The target was a bacterial JAB domain-containing protein.

Target sequence: MKDLFDYYEGEQERCGLIIDGAIFETPNVHPDPKEGFEIDAADVVRYIDQIEGIWHTHPGASSVLSGADKAYMEMWPDVSHFIVGLEGITEYKVENGVVLDANHIPR

Starting nanobody, numbered sequentially along the chain: QVQLVESGGGLVQPGGSLRLSCAASGSTFNILLMGWYRQAPGEQRESVASMTDDGDARYADSVKGRFTISRDNAKNTVALQMNSLKPEDTAVYYCHALQKVGRFTPEYWGQGTQVTVSS

The predicted pose of the binder on its target:
Amino acid sequence: MKDLFDYYEGEQERCGLIIDGAIFETPNVHPDPKEGFEIDAADVVRYIDQIEGIWHTHPGASSVLSGADKAYMEMWPDVSHFIVGLEGITEYKVENGVVLDANHIPR
Amino acid sequence: QVQLVESGGGLVQPGGSLRLSCAASGSTFNILLMGWYRQAPGEQRESVASMTDDGDARYADSVKGRFTISRDNAKNTVALQMNSLKPEDTAVYYCHALQKVGRFTPEYWGQGTQVTVSS
């Protein structure tokens, strides 16, 4: 997952999926993409059986999850979640409804 | 906020047929996808068939031509007509739904219904 660092560019959050071990970027369709991310529901439907992870970037900020990120992850308990920040990439997982730090990749 | 209840499972001989049904209740707006997964003992859960709210159907290769998915959006139901059943189709079948709630796409699962194909 170190290749997620390549997507840490610009002023807007970038986002996407992990499909078959590969990074797949999706358009950020959030109404305010500097402040949040939204994966197009059509892409979720298209790849639903292949999604292994969901990722997004925090431009100018750390890989620590926000309250909004936590709520999003709770709705997706069966996948890995990756946040790309200034200091590195943090992987989060959901276990028994609780979002946990699972791994960290320093820059 | 969405509950899924399956019915129609049972014991059937090879070559026979079963029809599974699943009803969604609760806050059932914007159900983007409904479908069926199955899991045999010691196996990973696998997708069997699904249908989008505009009627696009997908099938696992192992069931194409034998299974037919249908969906009634007004009643929020999905059904799986299973024909030419084989022992390999023996599994617990789970109803699945994907909903759009704002920017979130939560998934829901039924409790499962057993299908056993045996002579």
């Amino acid at each position: 997952m170190k290749d997620l660092f390549d997507y840490y560019e610009g002023e807007q959050e970038r986002c996407g999926l992990i499909i078959d071990g590969a990074i797949f970027e999706t358009p950020n369709v959030h109404p305010d993409p500097k402040e949040g991310f939204e994966i197009d529901a059509a892409d979720v439907v298209r790849y639903i059986d292949q999604i292994e992870g969901i990722w997004h970037t925090h431009p100018g900020a750390s890989s620590v999850l926000s309250g909004a990120d936590k709520a999003y992850m709770e709705m997706w308990p069966d996948v890995s979640h990756f946040i790309v920040g200034l200091e590195g990439i943090t992987e989060y997982k959901v276990e028994n409804g609780v979002v946990l730090d699972a791994n960290h990749i320093p820059r | 906020q969405v509950q899924l209840v399956e019915s129609g499972g049972g014991l059937v001989q090879p070559g026979g047929s079963l029809r599974l049904s699943c009803a969604a209740s609760g806050s059932t707006f914007n159900i983007l996808l409904m479908g069926w997964y199955r899991q045999a003992p010691g196996e990973q859960r696998e997708s069997v068939a699904s249908m989008t709210d505009d009627g696009d159907a997908r099938y696992a290769d192992s069931v194409k031509g034998r299974f037919t998915i249908s969906r009634d959006n007004a009643k929020n139901t999905v059904a799986l007509q299973m024909n030419s059943l084989k022992p390999e189709d023996t599994a617990v079948y789970y109803c699945h739904a994907l909903q759009k709630v704002g920017r979130f796409t939560p998934e829901y699962w039924g409790q499962g219904t057993q299908v056993t194909v045996s002579s």

All structures and binding outcomes here came from computed models of the interface, not from measurements.

## Trial 1: Position 96

The edit was histidine 96 to valine, in the binder's CDR3, where the histidine grazed the target's Ile48. Here valine sharply lowered predicted binding relative to the starting design, which remained the template. The variant had no reliable pose. So faint a contact did not explain the loss; the histidine may have helped support the loop.

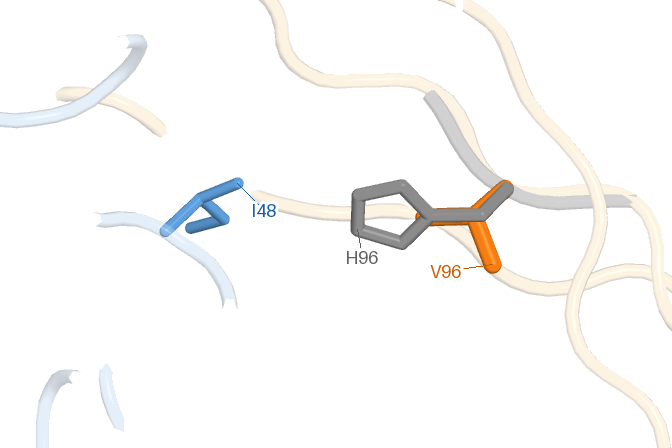
Histidine 96 to valine, overlaid on the earlier pose near Ile48, with the old side chain gray, the new one orange and target residues blue. Dashes in these pictures mark polar contacts in a single prediction; the description keeps to bonds found in a majority of the models.

## Trial 2: Position 107

Glutamate 107 to arginine changed a CDR3 residue lying close to the target's similarly charged Asp78. Carrying arginine, the binder was predicted to be stronger, and it became the template. Arg107 packed against the target's Ile48 and Trp76, and the binder's His96 and Leu98 gained packing on those two residues, respectively. The edit probably both relieved a repulsion and laid a long side chain across a hydrophobic surface.

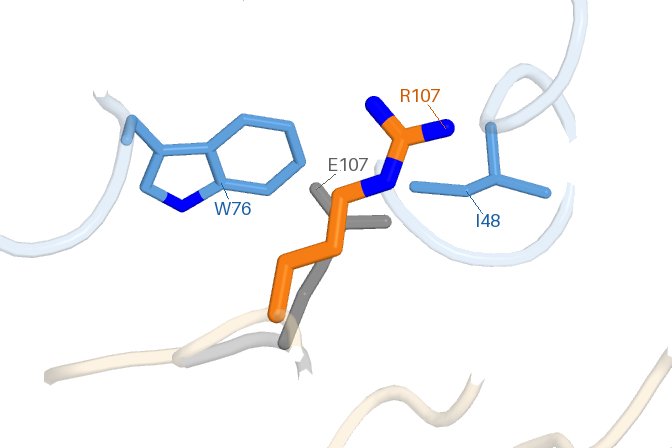
Glutamate 107 to arginine, with the target's Ile48 and Trp76.

## Trial 3: Positions 103 and 104

Two CDR3 edits came together, arginine 103 to lysine and phenylalanine 104 to leucine. The arginine had packed on the target's Pro31 and Glu38, forming a salt bridge with the latter, while the phenylalanine lay against Tyr72 and Met75. In this variant, modelled recognition was poorer than in the template. Lys103 hydrogen-bonded to the target's His30 and touched Glu38 without the salt bridge, and Leu104 kept only Met75. Either edit could have been responsible, and neither was kept.

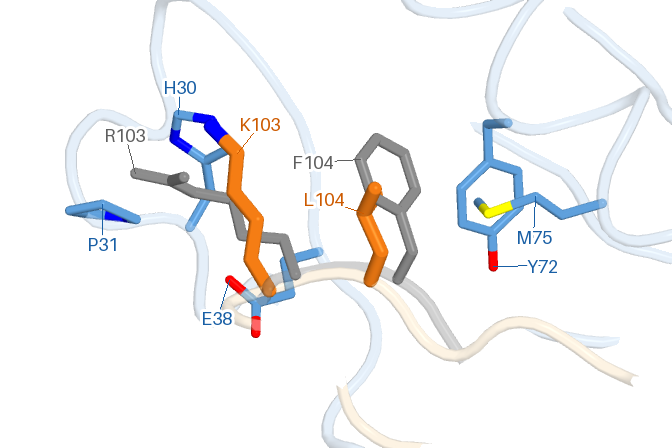
Arginine 103 to lysine and phenylalanine 104 to leucine, with the target's His30, Pro31, Glu38, Tyr72 and Met75.

## Trial 4: Position 104

Phenylalanine 104 to tryptophan enlarged the ring resting on the target's Tyr72 and Met75. Here tryptophan held predicted binding about steady, and the template stood. Trp104 packed on Ala71 and Met75 instead, while the binder's His96 lost its packing on Ile48. This helical patch of the target seemed to accommodate extra bulk without rewarding it.

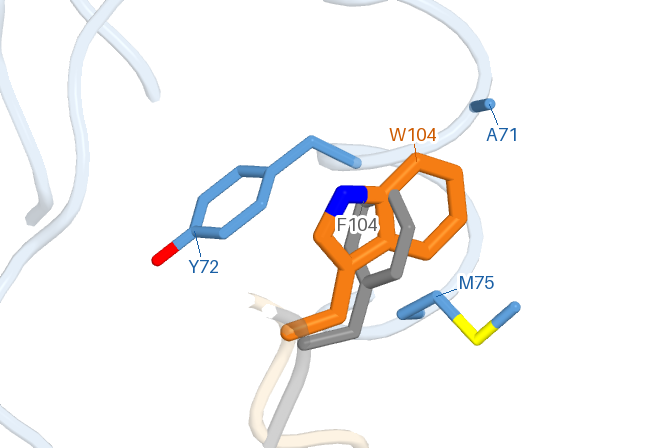
Phenylalanine 104 to tryptophan, with the target's Ala71, Tyr72 and Met75.

## Trial 5: Positions 98 and 104

Leucine 98 to glutamate was paired with phenylalanine 104 to leucine, both in CDR3. Leu98 had nestled among the target's Val44, Val45, Ile48 and Trp76, and Phe104 against Tyr72 and Met75. Carrying both, the binder was expected to be far weaker than the template, which stayed. No trustworthy pose emerged. Burying a carboxylate among hydrophobic side chains is costly, making Glu98 the likelier cause, though the trial did not separate the edits.

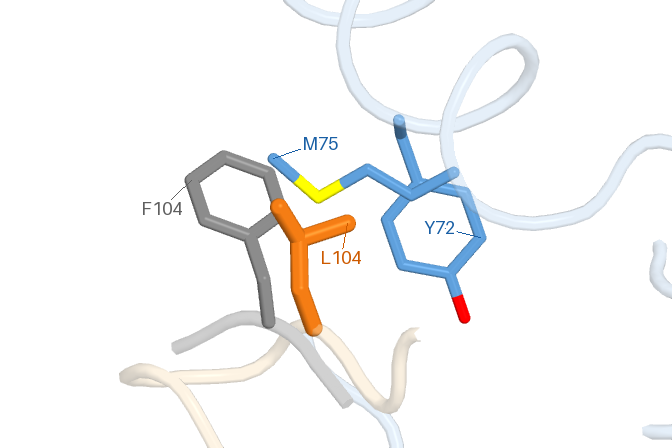
Phenylalanine 104 to leucine, overlaid on the earlier pose beside the target's Tyr72 and Met75.

## Trial 6: Position 104

Phenylalanine 104 to methionine put a flexible chain in place of the ring that touched the target's Tyr72 and Met75. In the methionine variant, computed recognition roughly equalled that of the template, so phenylalanine stayed. Met104 packed only on Met75, suggesting that neither an aromatic ring nor the Tyr72 contact was essential.

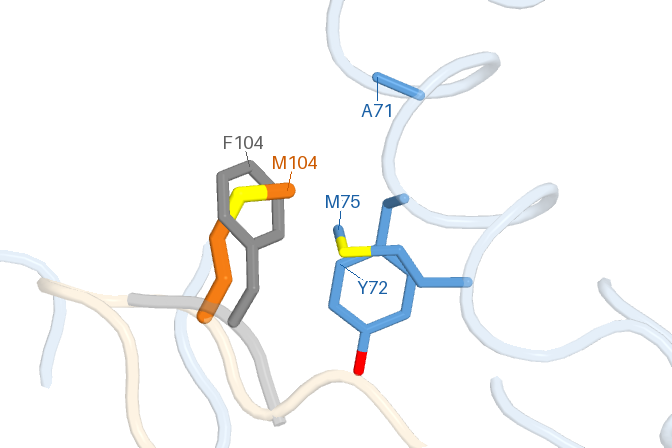
Phenylalanine 104 to methionine, with the target's Ala71, Tyr72 and Met75.

## Trial 7: Position 98

Leucine 98 to tyrosine changed the residue seated among the target's Val44, Val45, Ile48 and Trp76. Here tyrosine greatly reduced predicted binding and was discarded. The complex could not be modelled with confidence. A long, rigid ring tipped with a hydroxyl probably fitted poorly in the space that leucine had filled.

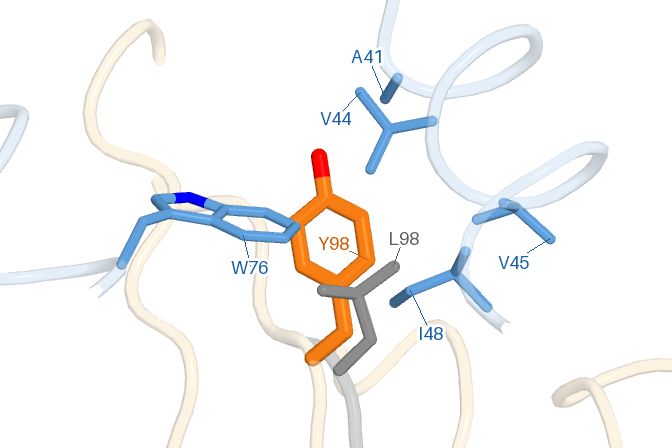
Leucine 98 to tyrosine, with the target's Ala41, Val44, Val45, Ile48 and Trp76.

## Trial 8: Position 100

Lysine 100 to glycine removed a CDR3 side chain that formed a salt bridge with the target's Glu38 and packed on Ala41. Carrying glycine, the binder was predicted to be weaker, and the template kept its lysine. Gly100 made no stable contact, and the binder's His96 again lost its packing on Ile48. The missing charge pair was a likely cause, perhaps compounded by a floppier loop.

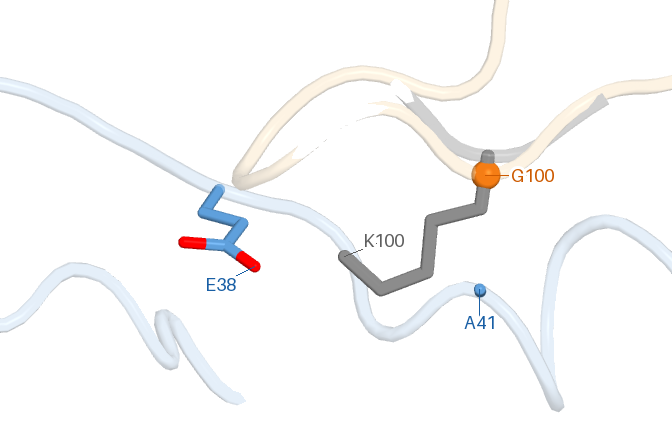
Lysine 100 to glycine, with the target's Glu38 and Ala41.

## Trial 9: Positions 98 and 104

Leucine 98 to alanine came with phenylalanine 104 to leucine. The old residues had covered the target's Val44, Val45, Ile48 and Trp76, and its Tyr72 and Met75, respectively. In this variant, modelled recognition was much poorer, and both edits were dropped. Leu104 kept both partners, but Ala98 only brushed Ile48. The binder's Thr105 and Trp109 also lost hydrogen bonds to the target's Trp76 and Asp78. The contacts pointed to an underfilled space at 98, although that edit was not tested alone.

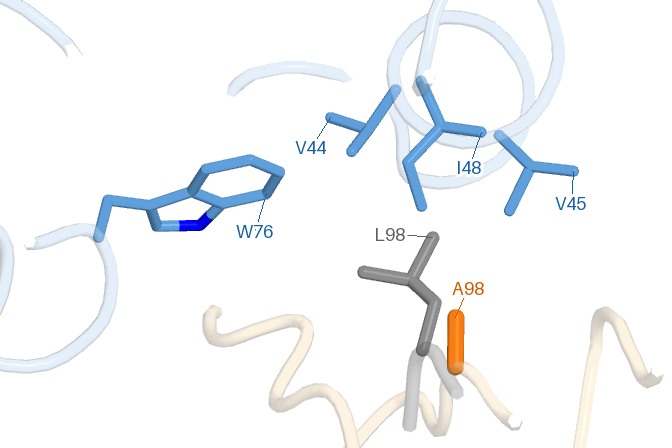
Leucine 98 to alanine, with the target's Val44, Val45, Ile48 and Trp76.

## Trial 10: Position 107

Arginine 107 to glycine took away the side chain lying on the target's Ile48 and Trp76. Here glycine lowered predicted binding, so arginine stayed. Gly107 had no lasting contact, and the packing that the binder's His96 and Leu98 had gained in trial 2 disappeared. Since glycine also avoided the repulsion from Asp78, arginine probably contributed something of its own beyond displacing an acid.

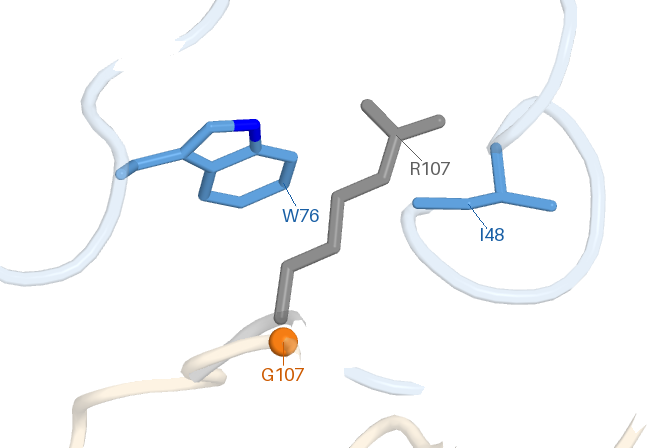
Arginine 107 to glycine, with the target's Ile48 and Trp76.

## Trial 11: Positions 58 and 104

Arginine 58 to lysine, in CDR2, accompanied phenylalanine 104 to methionine. Arg58 had hydrogen-bonded to the backbone of the target's Val45 and Arg46 and packed on Arg46, while Phe104 lay on Tyr72 and Met75. Carrying the pair, the binder was predicted to be much like the template, which was retained. Met104 kept both partners, whereas Lys58 merely skimmed Val45 and Arg46. Methionine alone had been neutral, so the arginine's hydrogen bonds appeared dispensable.

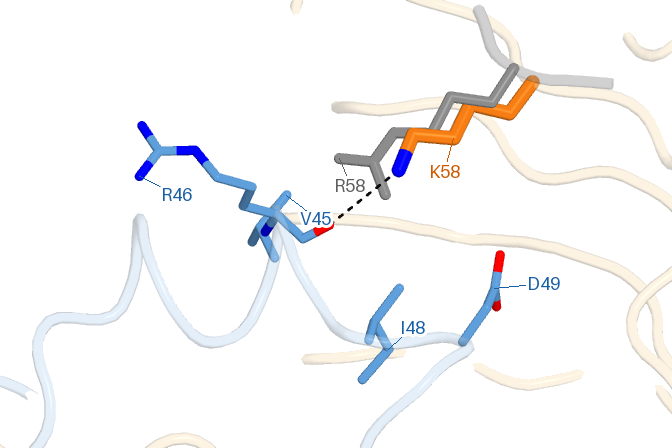
Arginine 58 to lysine, with the target's Val45, Arg46, Ile48 and Asp49.

## Trial 12: Position 98

Leucine 98 to arginine placed a long, basic side chain where leucine had met the target's Val44, Val45, Ile48 and Trp76. In the arginine variant, computed recognition fell far below that of the unchanged template. There was no dependable pose. Together with the other substitutions here, this suggested a site selective for both size and nonpolar character.

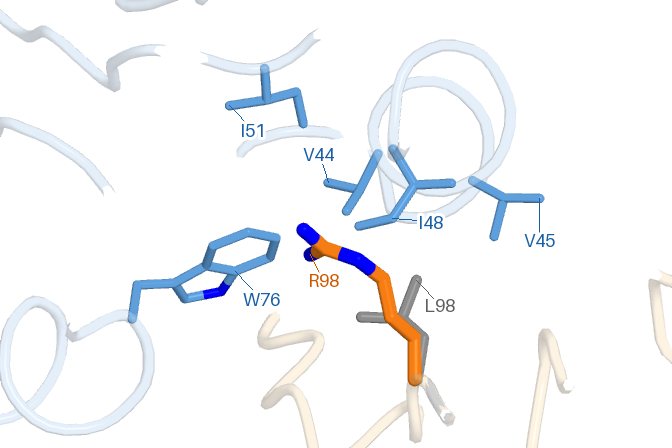
Leucine 98 to arginine, overlaid on the earlier pose among the target's Val44, Val45, Ile48, Ile51 and Trp76.

## Trial 13: Position 33

Leucine 33 to glycine altered a CDR1 residue in light contact with the target's Val45 and Ile48. Here glycine cut predicted binding steeply and was not adopted. The model settled on no convincing pose. Those slight contacts hardly accounted for the drop; the leucine may have braced the binder's own loops.

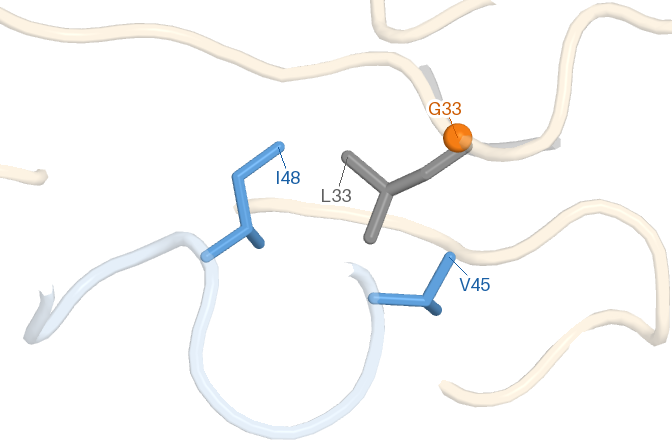
Leucine 33 to glycine, with the target's Val45 and Ile48.

## Trial 14: Positions 58 and 103

Arginine 58 to glutamate was combined with arginine 103 to isoleucine. Arg58 had engaged the target's Val45 and Arg46, while Arg103 packed on Pro31 and formed a salt bridge with Glu38. Carrying both edits, the binder was expected to be stronger, and it became the template. Glu58 made no consistent contact, Ile103 packed on the target's His30 and Glu38, and the binder's Thr105 gained a hydrogen bond to Trp76. Removing a positive charge near the target's Arg46 may have helped, as may the compact packing at 103, but neither edit could be credited alone.

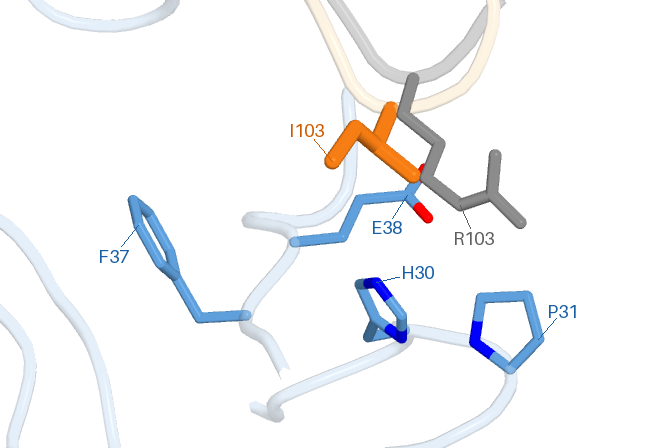
Arginine 103 to isoleucine, with the target's His30, Pro31, Phe37 and Glu38.

## Trial 15: Positions 52 and 104

Threonine 52 to alanine, in CDR2, joined phenylalanine 104 to leucine. Thr52 had just reached the target's Val45, and Phe104 now covered Ala71, Tyr72 and Met75. In this variant, predicted recognition was poorer, leaving the template in place. Ala52 had no regular partner, Leu104 lost Ala71, and the binder's Leu98 lost Val45. Thinner packing on both helices was a plausible reason. Every variant with Leu104 had fared worse, but each had carried a second edit.

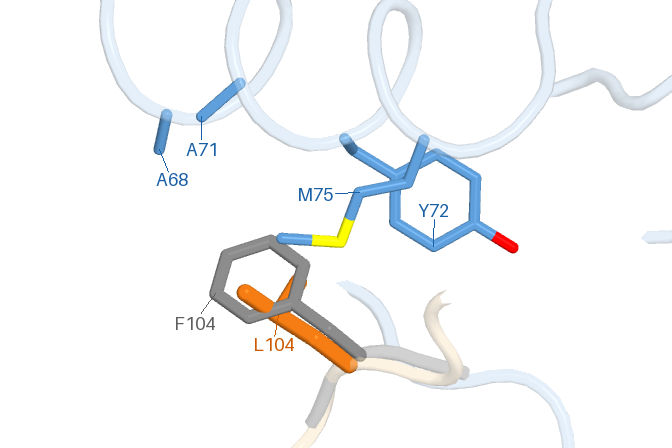
Phenylalanine 104 to leucine, with the target's Ala68, Ala71, Tyr72 and Met75.

## Trial 16: Positions 32 and 100

Leucine 32 to tyrosine, in CDR1, came with lysine 100 to tyrosine. Leu32 had packed on the target's Val45, and Lys100 had paired with Glu38 and touched Ala41. Here the two tyrosines markedly lowered predicted binding, and neither was kept. No credible pose was found. Losing the salt bridge fitted the glycine result at 100, though crowding by either ring could also have mattered.

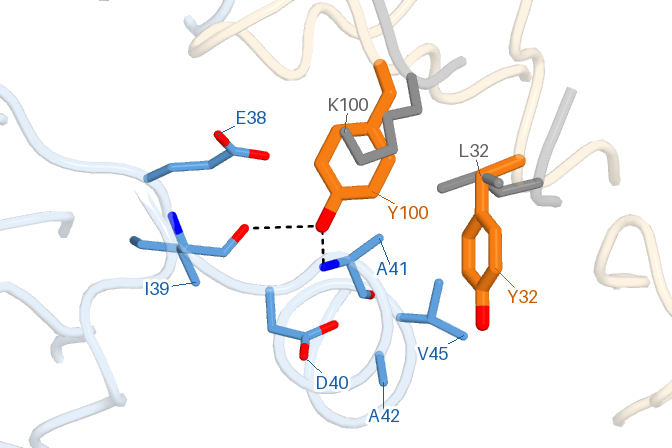
Lysine 100 to tyrosine and leucine 32 to tyrosine, with the target's Glu38, Ile39, Asp40, Ala41, Ala42 and Val45.

## Trial 17: Position 105

Threonine 105 to leucine changed a CDR3 residue that hydrogen-bonded to the target's Trp76 through both backbone and side chain. Carrying leucine, the binder was predicted to be far stronger, and it became the template. Leu105 kept the backbone bond and packed on the target's Ala41 and Val44, while the binder's Leu32 lost Val45 and Leu98 lost both valines. Covering this nonpolar helix face apparently outweighed those contacts and the hydroxyl's hydrogen bond.

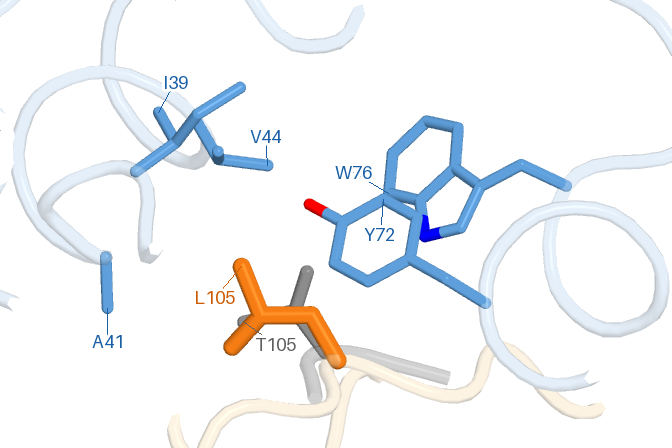
Threonine 105 to leucine, with the target's Ile39, Ala41, Val44, Tyr72 and Trp76.

## What the target wanted

The best design came from trial 17 and carried four edits: arginine 58 to glutamate, arginine 103 to isoleucine, threonine 105 to leucine and glutamate 107 to arginine. Its interface was modelled confidently, and its predicted binding far exceeded that of the starting design.

Final sequence: QVQLVESGGGLVQPGGSLRLSCAASGSTFNILLMGWYRQAPGEQRESVASMTDDGDAEYADSVKGRFTISRDNAKNTVALQMNSLKPEDTAVYYCHALQKVGIFLPRYWGQGTQVTVSS

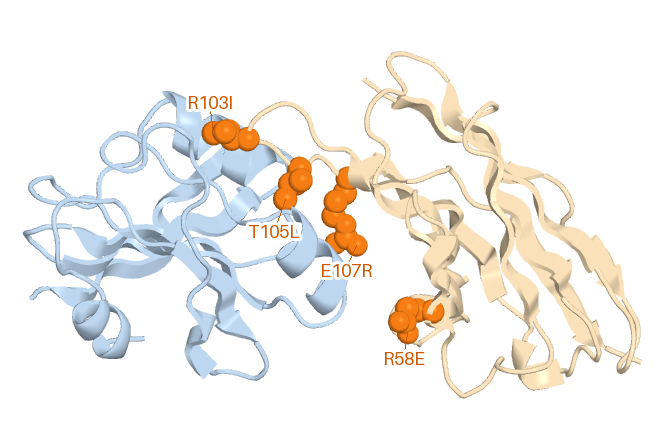
The final complex, with the target pale blue, the binder pale orange and side chains differing from the start as orange spheres.

The predictions favored an interface carried mainly by CDR3 on the target's nonpolar surface. They preferred leucine at 105 against Ala41 and Val44, leucine at 98 against Ile48, and arginine at 107 across Ile48 and Trp76. Position 104, facing Ala71, Tyr72 and Met75, accepted phenylalanine, tryptophan or methionine, while leucine remained doubtful. Isoleucine at 103 and glutamate at 58 were favored only as a pair.

Polar contacts completed the model, with the binder's Lys100 pairing with the target's Glu38. In the framework, Tyr37 and Ser47 hydrogen-bonded to the target's Asp49 and Arg45 formed a salt bridge with its Asp78, though these three positions were never varied.

The predictions argued against an acid at 107, loss of the lysine at 100, and charged, aromatic or very small residues at 98. They also warned against trimming the binder's Leu33 or His96, whose importance far exceeded what their light contacts suggested.